# Substitutions in an antibody Fv against a VOC domain-containing protein

The target was a VOC domain-containing protein from Bacillales.

Target sequence: MSKVLRFELQVPNPEEAIQFYTNSFGWKFEKMPGPHDYWFIITGESDRPGIDGGLMKSPDGATRTTNSIEVPSVDEYINKVTENGGQVVVPKTAIPNMGYFAYCIDNQGLLFGVCEENIEA

Starting Fv, numbered sequentially along each chain: VH: QVQLQQSGPRLVRPSQTLSLTCAISGDSITNSDYAWSWIRQSPSRGLEWLGRTYVGGSGSNDYAVSVKSRITVNPDTSRNQFTLQLNSVTPEDTALYYCAREELNLRFNVPRYFDYWGQGTLVTVSS VL: QSALTQPASVSGSPGQSITISCTGTSSDVSTVYMANWYQQHPDKAPKVLLYEVNKRPSGVSSRFSGSKSGNTASLTISGLQAEDQADYHCSSLENMYTTVFGGGTKLTVL

Modelled complex:
């Protein structure tokens, strides 16, 4: 079985989202290096139950929340997704020294991510 | 009707910079539905994508690993064009160079395919 | 260096169906899920036939169809015609940033 590792917010204006969630809930945002803007969201202390998240600019302007499912292998699990009627919509992509991710839609068109920790990425 | 018109020198000396321009008519380079790419073709390596610019997107360009240290793709929104700059060329950079418009999957902002191509510019890198 | 492998050449007679394969590496199955196909006649730029394995842009004949199985995407041309004689290239995304092309396949119509 694989757990949801994080939620992910896709919004038109990440800076406004940062302000809103910082002011409303005290969340902290850490901007990741890379070619596209992405923030890791810390929603609380690591010793408390809950999940952390991610934030990115919505590519089409629509607001979304997605789940990112941690898997042992992105290659293996995107095969399982497609075998069960889903589709890969963003291909397996490395985050250097951290791991891999991909985005899929399920058999009803619901967007979700899969991710794998791998320091060799 | 979208058209991509290429210009630039056809002969470049080794160690110099290859510079090509792609002028766009029938569409705007700022159209967020598209990215704008450079691709080259040679007998030994076939088609090879070099890089793209998103202009209206996140502002980051993508470059092929093989040329990443030497390439720049620059949009010029005022002239509705974009350029390829490839530094420190060698004879292995001899190729037919194309610019192309690249459709994006708008929901995910992921490249799809190249729908319009320039006429091609054969660039020879030779002493 | 191509992450996508195509046969160097294929041939067929008018009216037949032919298939051109495009095989990714065994360790990167997602590459073939995003496969595109281009037709290139001599001295011309490539023209897209299919994208995302089996989708046809407006104006492309239904004689061109695509499929995938395992680590291989396939282009099928039915009702082969003399004008189909050309080079055929597959492409896809190696990751969300990087486009790769296959080595190309020369189709000869006999």
């Amino acid at each position: 079985m694989s757990k949801v590792l994080r939620f992910e917010l896709q919004v038109p204006n990440p800076e406004e989202a940062i302000q809103f969630y910082t002011n409303s809930f005290g969340w902290k945002f850490e901007k990741m290096p890379g070619p596209h803007d992405y923030w890791f969201i810390i929603t609380g202390e690591s010793d408390r139950p809950g999940i952390d998240g991610g934030l990115m600019k919505s590519p089409d302007g629509a607001t979304r929340t997605t789940n990112s499912i941690e898997v042992p292998s992105v290659d293996e699990y995107i095969n399982k997704v497609t075998e069960n009627g889903g589709q890969v919509v963003v291909p397996k992509t490395a985050i250097p020294n951290m791991g891999y991710f991909a985005y899929c839609i399920d058999n009803q068109g619901l967007l979700f991510g899969v991710c794998e920790e791998n320091i060799e990425a | 009707q979208v058209q991509l018109q290429q210009s630039g020198p056809r002969l470049v000396r080794p160690s110099q910079t290859l510079s090509l321009t792609c002028a766009i008519s029938g569409d705007s380079i700022t159209n967020s539905d598209y990215a704008w790419s450079w691709i080259r073709q040679s007998p030994s390596r076939g088609l090879e994508w070099l890089g793209r610019t998103y202009v209206g997107g996140s502002g980051s360009n993508d470059y092929a690993v093989s040329v990443k240290s030497r390439i720049t793709v620059n949009p010029d929104t005022s002239r509705n064009q974009f350029t390829l700059q490839l530094n420190s060329v060698t004879p292995e950079d001899t190729a037919l160079y194309y610019c192309a418009r690249e459709e994006l999957n708008l929901r995910f902002n992921v490249p799809r395919y190249f729908d319009y191509w320039g006429q091609g510019t054969l660039v020879t890198v030779s002493s | 260096q191509s992450a996508l492998t195509q046969p160097a050449s294929v041939s067929g007679s008018p009216g037949q169906s032919i298939t051109i394969s495009c095989t990714g590496t065994s360790s990167d199955v997602s590459t073939v899920y995003m496969a595109n196909w281009y037709q290139q006649h001599p001295d011309k730029a490539p023209k897209v036939l299919l994208y995302e394995v089996n989708k046809r842009p407006s104006g492309v004949s239904s004689r061109f169809s695509g499929s995938k199985s395992g680590n291989t995407a396939s282009l099928t041309i039915s009702g082969l015609q003399a004008e189909d004689q050309a080079d055929y290239h597959c492409s896809s995304l190696e990751n969300m940033y990087t486009t790769v092309f296959g080595g190309g396949t020369k189709l000869t119509v006999l």

Nothing was measured in a lab; every structure and effect described here was computed.

## VL Met34→Phe

Against the starting design, VL Met34→Phe was predicted to make the Fv a better binder. In CDR-L1, the methionine had only grazed target Val88, Val89 and Pro91. The phenylalanine packed against all three and Val90, so a broad, rigid ring probably covered this hydrophobic strand better than a thin, flexible chain. VL Val29 also gained contact with target Asp75, and VL Met96 with target Pro91. The substitution was carried forward.

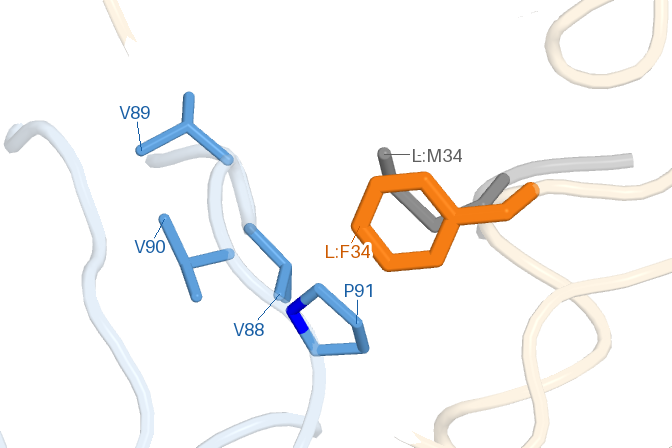
VL Met34→Phe, with the old side chain in gray, the new one in orange and target Val88, Val89, Val90 and Pro91 in blue. Here and below, any dashes link polar atoms that lie close in one sampled model; the text follows the consensus of the predictions, so the two can differ.

## VL Tyr97→Arg

Modelling VL Tyr97→Arg suggested much poorer binding than for the best design so far. The CDR-L3 tyrosine had rested against target Pro35, His36 and Thr93. The mutant could not be placed reliably on the target, so its contacts were unknown. A flexible, charged side chain was plausibly a poor replacement for a flat ring beside proline and histidine. Tyrosine stayed.

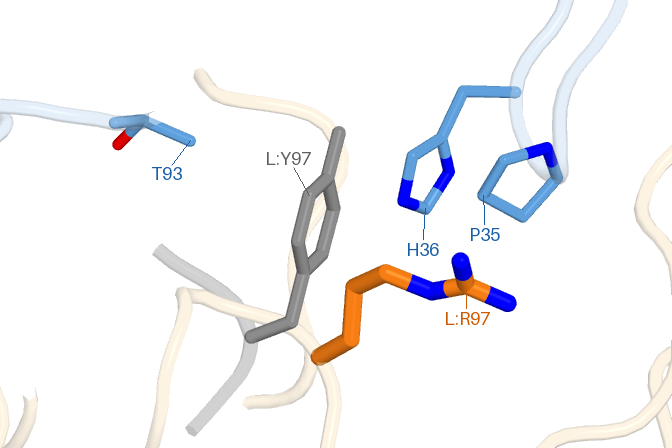
VL Tyr97→Arg, shown with target Pro35, His36 and Thr93.

## VL Tyr33→Ile

The VL Tyr33→Ile mutant was predicted to bind far less strongly than the best design so far and was dropped. The CDR-L1 tyrosine had lain against target Ile78, Thr82 and Val88, hydrogen bonding to Asn79 and Thr82 on the target's helix. No dependable complex emerged with isoleucine, which has neither the ring's reach nor its hydroxyl and presumably could not bridge helix and strand.

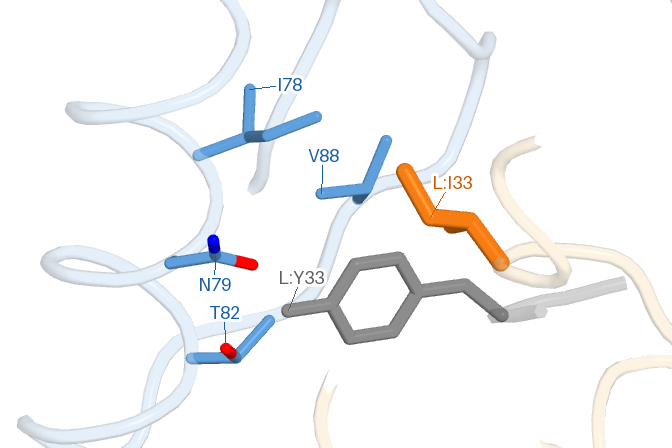
VL Tyr33→Ile, shown with target Ile78, Asn79, Thr82 and Val88.

## VH Val110→Ile

Against the best design so far, VH Val110→Ile was predicted to leave a poorer binder. The CDR-H3 valine had packed against target Val90, whereas isoleucine only brushed Val89, Val90 and Pro91. VL Asn95 gained a hydrogen bond to the backbone of target Ala94, but VL Tyr97 lost contact with target Thr93. The extra carbon appeared to disturb a close fit, and valine was retained.

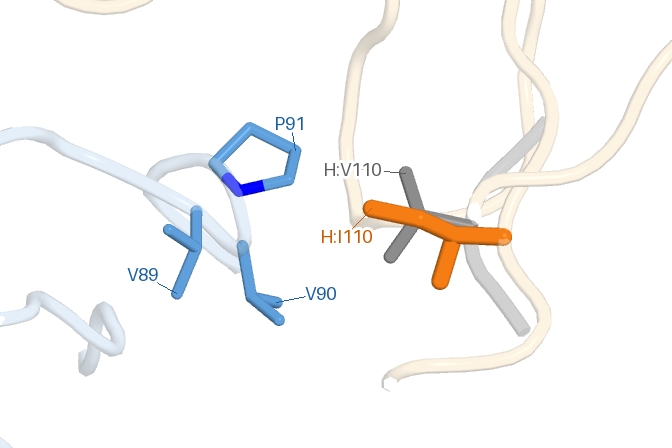
VH Val110→Ile, shown with target Val89, Val90 and Pro91.

## VL Phe34→Leu

The calculation for VL Phe34→Leu pointed to poorer binding. Where phenylalanine had covered the target from Val88 to Pro91, leucine held only Pro91. VH Val110 also lost target Val90, and VL Met96 lost target Pro91. Together with the earlier methionine, this implied that hydrophobicity alone was insufficient and that the ring's breadth mattered. Phenylalanine stayed.

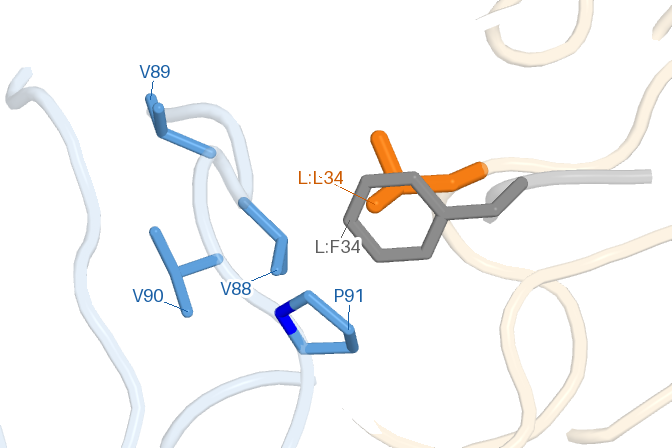
VL Phe34→Leu, shown with target Val88, Val89, Val90 and Pro91.

## VL Met96→Leu

The VL Met96→Leu mutant was expected to bind far more weakly than the best design so far and was set aside. In CDR-L3, methionine had touched target Val90, Pro91, Thr93 and Phe101 while its backbone hydrogen bonded to Thr93. The mutant's position on the target was too uncertain to interpret. Leucine is similarly hydrophobic, so its shorter, branched shape was the likelier problem.

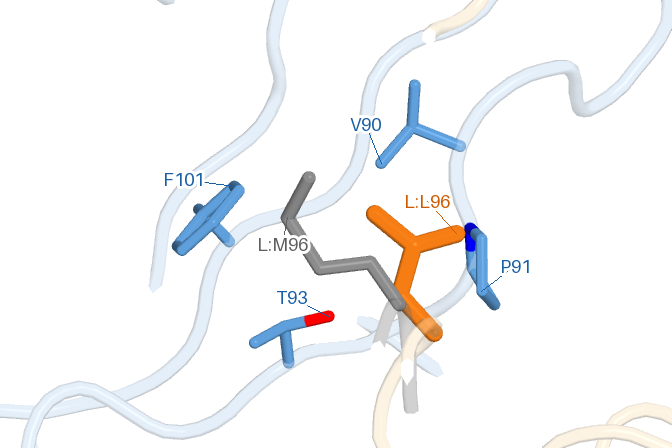
VL Met96→Leu, laid onto the earlier design's pose, with target Val90, Pro91, Thr93 and Phe101.

## VL Met96→Gln

Compared with the best design so far, VL Met96→Gln was predicted to give a better binder. Glutamine kept the packing with target Val90 and Thr93 and the backbone hydrogen bond, but gave up Pro91 and Phe101. Elsewhere, VH Ser58 met target Lys57, and the framework residue VH Asp62 hydrogen bonded to target His36. VH Phe108 lost target Val90, while VL Tyr33 lost target Ile78 and its bond to Asn79.

These mixed changes offered no single cause for the gain. Glutamine resembles methionine in length and, unlike leucine, does not branch until its tip, so the site may have needed a slender chain while accepting a polar end. The substitution was carried forward.

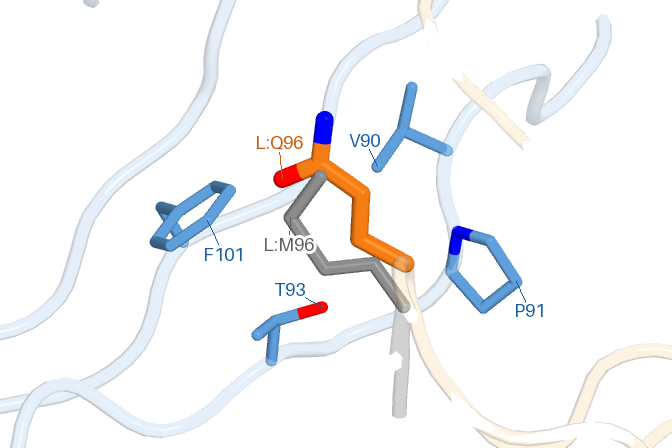
VL Met96→Gln, shown with target Val90, Pro91, Thr93 and Phe101.

## VL Tyr33→Asp

Modelling VL Tyr33→Asp suggested much poorer binding. By this stage the tyrosine's steady contact was with target Val88 alone, yet replacing it left no trustworthy bound arrangement. A short, charged side chain would be ill suited to covering valine. Since hydrophobic isoleucine had also fared badly, the common cause was probably loss of the long aromatic side chain. Tyrosine was retained.

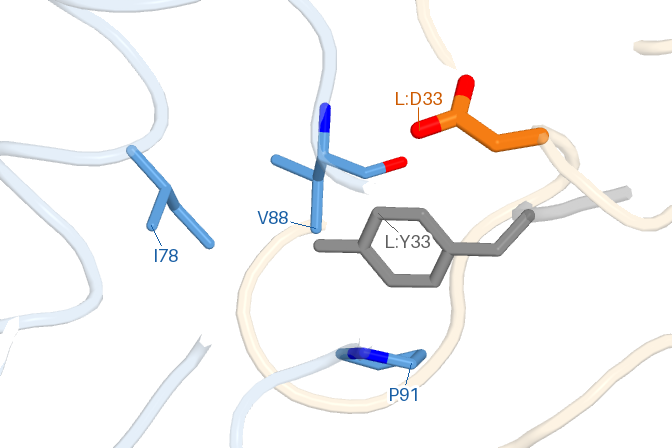
VL Tyr33→Asp, laid onto the earlier design's pose, with target Ile78, Val88 and Pro91.

## VH Tyr54→Thr

The VH Tyr54→Thr mutant was predicted to bind more strongly than the best design so far. This CDR-H2 tyrosine had touched target His36 in the starting design but no longer made a consistent contact, and neither did threonine. VH Ser58 lost target Lys57, and VH Ser60 lost both its packing and its hydrogen bond with target Pro35. The contacts did not explain the improvement. Threonine was carried forward.

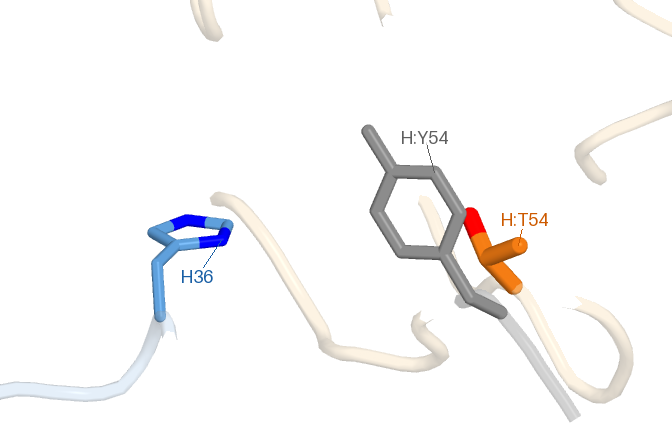
VH Tyr54→Thr, shown with target His36.

## VL Tyr97→Trp

Against the best design so far, VL Tyr97→Trp was predicted to leave binding about unchanged. Tryptophan lay against target His36 and Thr93, just as tyrosine had. Set beside the arginine result, this suggested that the position needed an aromatic face but gained nothing from a larger one. Tyrosine stayed.

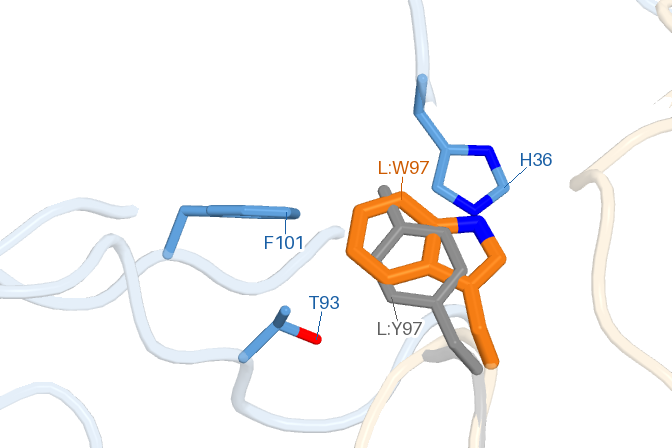
VL Tyr97→Trp, shown with target His36, Thr93 and Phe101.

## VL Phe34→Tyr

The calculation for VL Phe34→Tyr indicated much the same binding. Tyrosine hydrogen bonded to the backbone of target Val89, but its packing narrowed from the whole Val88 to Pro91 stretch to Val89 alone. Target Pro91 gained contact with VL Tyr33 and lost VL Ser30, VL Ser27 lost its bond to target Lys92, and VH Arg107 was no longer near target Arg64. The gains and losses seemed to cancel, and phenylalanine was kept.

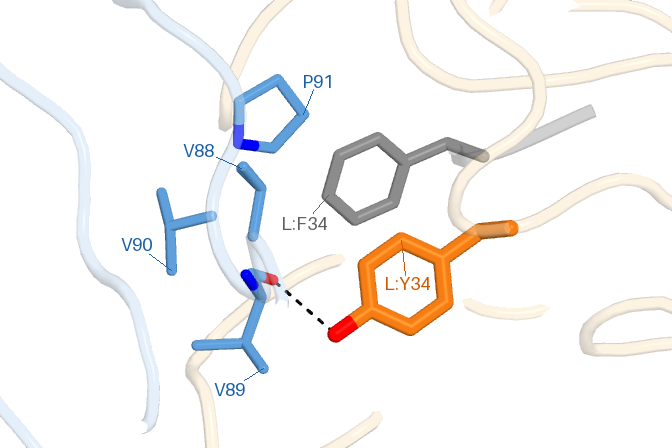
VL Phe34→Tyr, shown with target Val88, Val89, Val90 and Pro91.

## VL Ser27→Tyr

The VL Ser27→Tyr mutant was expected to bind about as strongly as the best design so far. The CDR-L1 serine had hydrogen bonded through its backbone to target Lys92. Tyrosine merely skimmed target Asp75 and Lys92, and VH Leu106 lost contact with target Asp60. The position appeared peripheral, with little for a ring to cover, and serine remained.

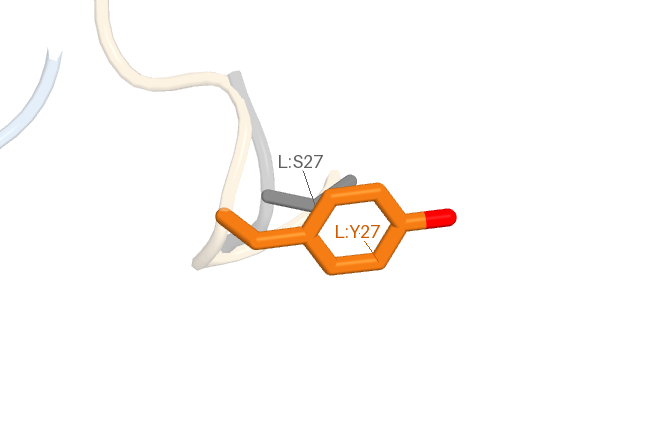
VL Ser27→Tyr, with no target residue near enough to be drawn.

## VL Asn95→Asp

Relative to the best design so far, VL Asn95→Asp was predicted to give an essentially unchanged binder. Both residues sat against target Thr93 from CDR-L3, although the mutant lacked the backbone bond from VL Ser27 to target Lys92. Their nearly identical shapes probably preserved the packing, and the new charge brought no evident benefit. Asparagine stayed.

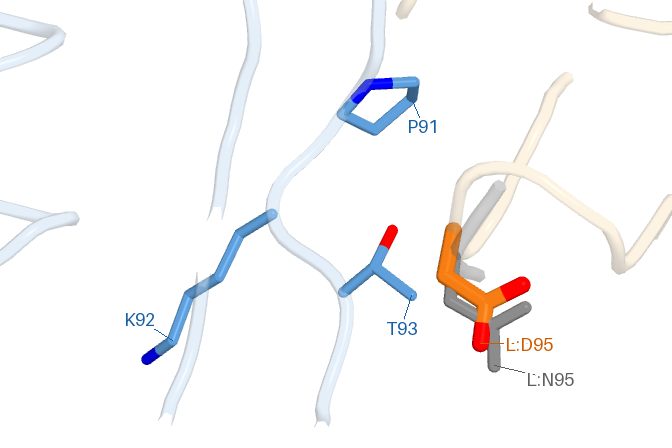
VL Asn95→Asp, shown with target Pro91, Lys92 and Thr93.

## VL Leu93→Phe

Modelling VL Leu93→Phe suggested far poorer binding. The CDR-L3 leucine had fitted against target Pro91, which phenylalanine hardly touched despite being larger. VL Tyr33 regained target Ile78 and its hydrogen bond to Asn79, but this did not compensate. The rigid ring may have been unable to settle into the space that leucine filled. Leucine was retained.

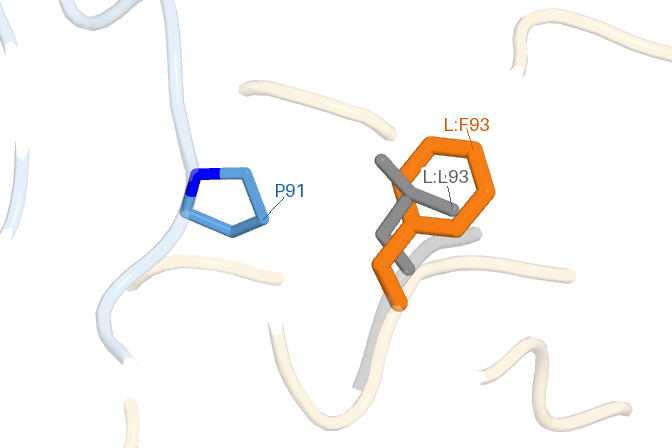
VL Leu93→Phe, shown with target Pro91.

## VH Arg107→Leu

The VH Arg107→Leu mutant was predicted to bind much less strongly than the best design so far. The CDR-H3 arginine had sat near target Arg64, a seemingly repulsive pairing. Leucine removed it and packed against target Val89 and Leu111, while VH Phe108 gained contacts with target Gln10, Pro59 and Asp60. However, VH Asp62 lost its hydrogen bond to target His36, and VH Leu106 lost target Asp60. The loop may have shifted at a cost to the wider interface, though the contacts did not account for so large a drop. Arginine stayed.

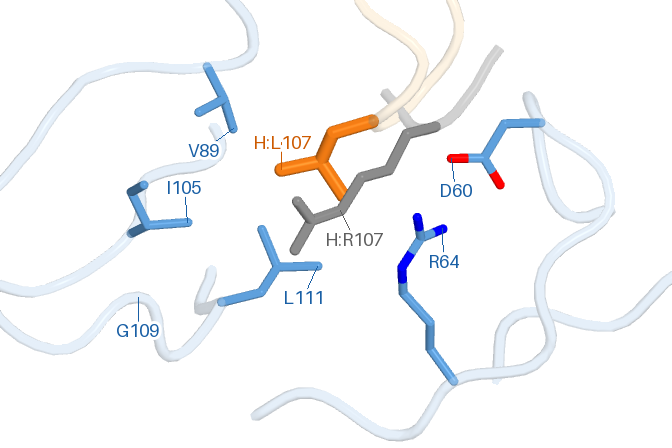
VH Arg107→Leu, shown with target Asp60, Arg64, Val89, Ile105, Gly109 and Leu111.

## VH Arg107→Asp

Against the best design so far, VH Arg107→Asp was predicted to leave a poorer binder. Aspartate formed no salt bridge with target Arg64 and instead lay near target Asp60, exchanging one like-charge pairing for another. VH Leu106 lost target Asp60, and VL Ser27 and VL Ser30 lost their hydrogen bonds with target Lys92. With both charges nearby, arginine's length and flexibility may have suited the site better than either shorter replacement. Arginine was kept.

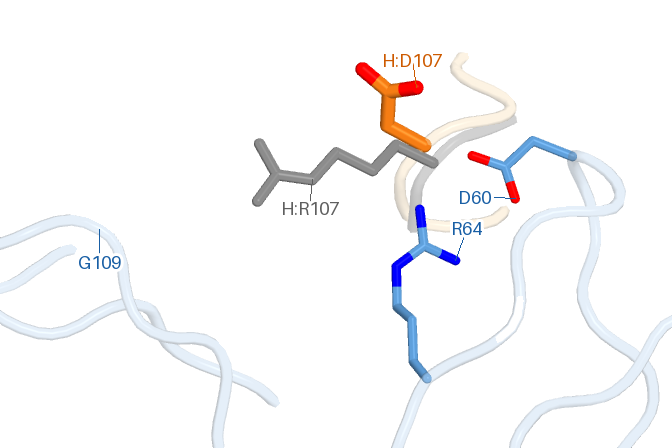
VH Arg107→Asp, shown with target Asp60, Arg64 and Gly109.

## VH Tyr54→Thr + VL Met34→Phe + VL Met96→Gln

The best design overall combined these three substitutions. It was predicted to bind far better than the starting Fv, and its interface was modelled with confidence.

Final Fv: VH: QVQLQQSGPRLVRPSQTLSLTCAISGDSITNSDYAWSWIRQSPSRGLEWLGRTTVGGSGSNDYAVSVKSRITVNPDTSRNQFTLQLNSVTPEDTALYYCAREELNLRFNVPRYFDYWGQGTLVTVSS VL: QSALTQPASVSGSPGQSITISCTGTSSDVSTVYFANWYQQHPDKAPKVLLYEVNKRPSGVSSRFSGSKSGNTASLTISGLQAEDQADYHCSSLENQYTTVFGGGTKLTVL

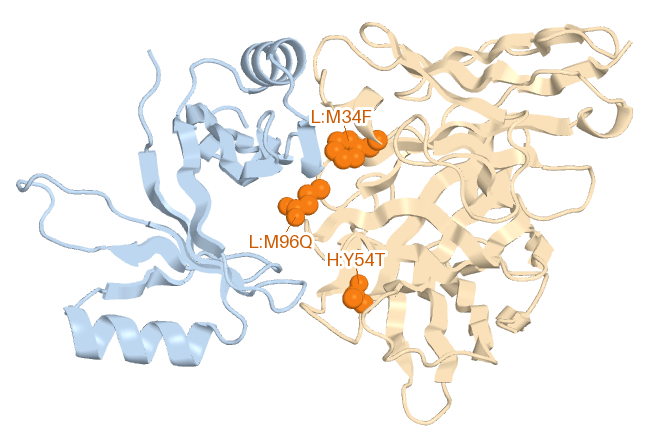
The whole final complex, with the target in pale blue, the Fv in pale orange and the side chains that differ from the start as orange spheres.

## What the predictions favored against this target

The predictions favored close, well-shaped packing over the target's hydrophobic stretch from Val88 to Pro91. That meant an aromatic ring at VL 34, either phenylalanine or tyrosine, supported by leucine at VL 93 and valine at VH 110. VH Phe108 extended the cover across target Val89, Ile105 and Leu111, but was never varied.

Around this core, the preferred residues were tyrosine at VL 33 beside the target's helix, tyrosine or tryptophan at VL 97 against target His36 and Thr93, and a long, slender side chain at VL 96, with glutamine ahead of methionine. Arginine was the best residue tried at VH 107, and threonine beat tyrosine at VH 54 without a steady contact. VL 27 and VL 95 each tolerated the substitution tried.

The predictions argued against replacing the rings at VL 33, 34 and 97 with non-aromatic side chains, putting leucine at VL 96, and adding bulk at VL 93 or VH 110. They also disfavored leucine or aspartate at VH 107, even though each removed an apparent repulsion with target Arg64.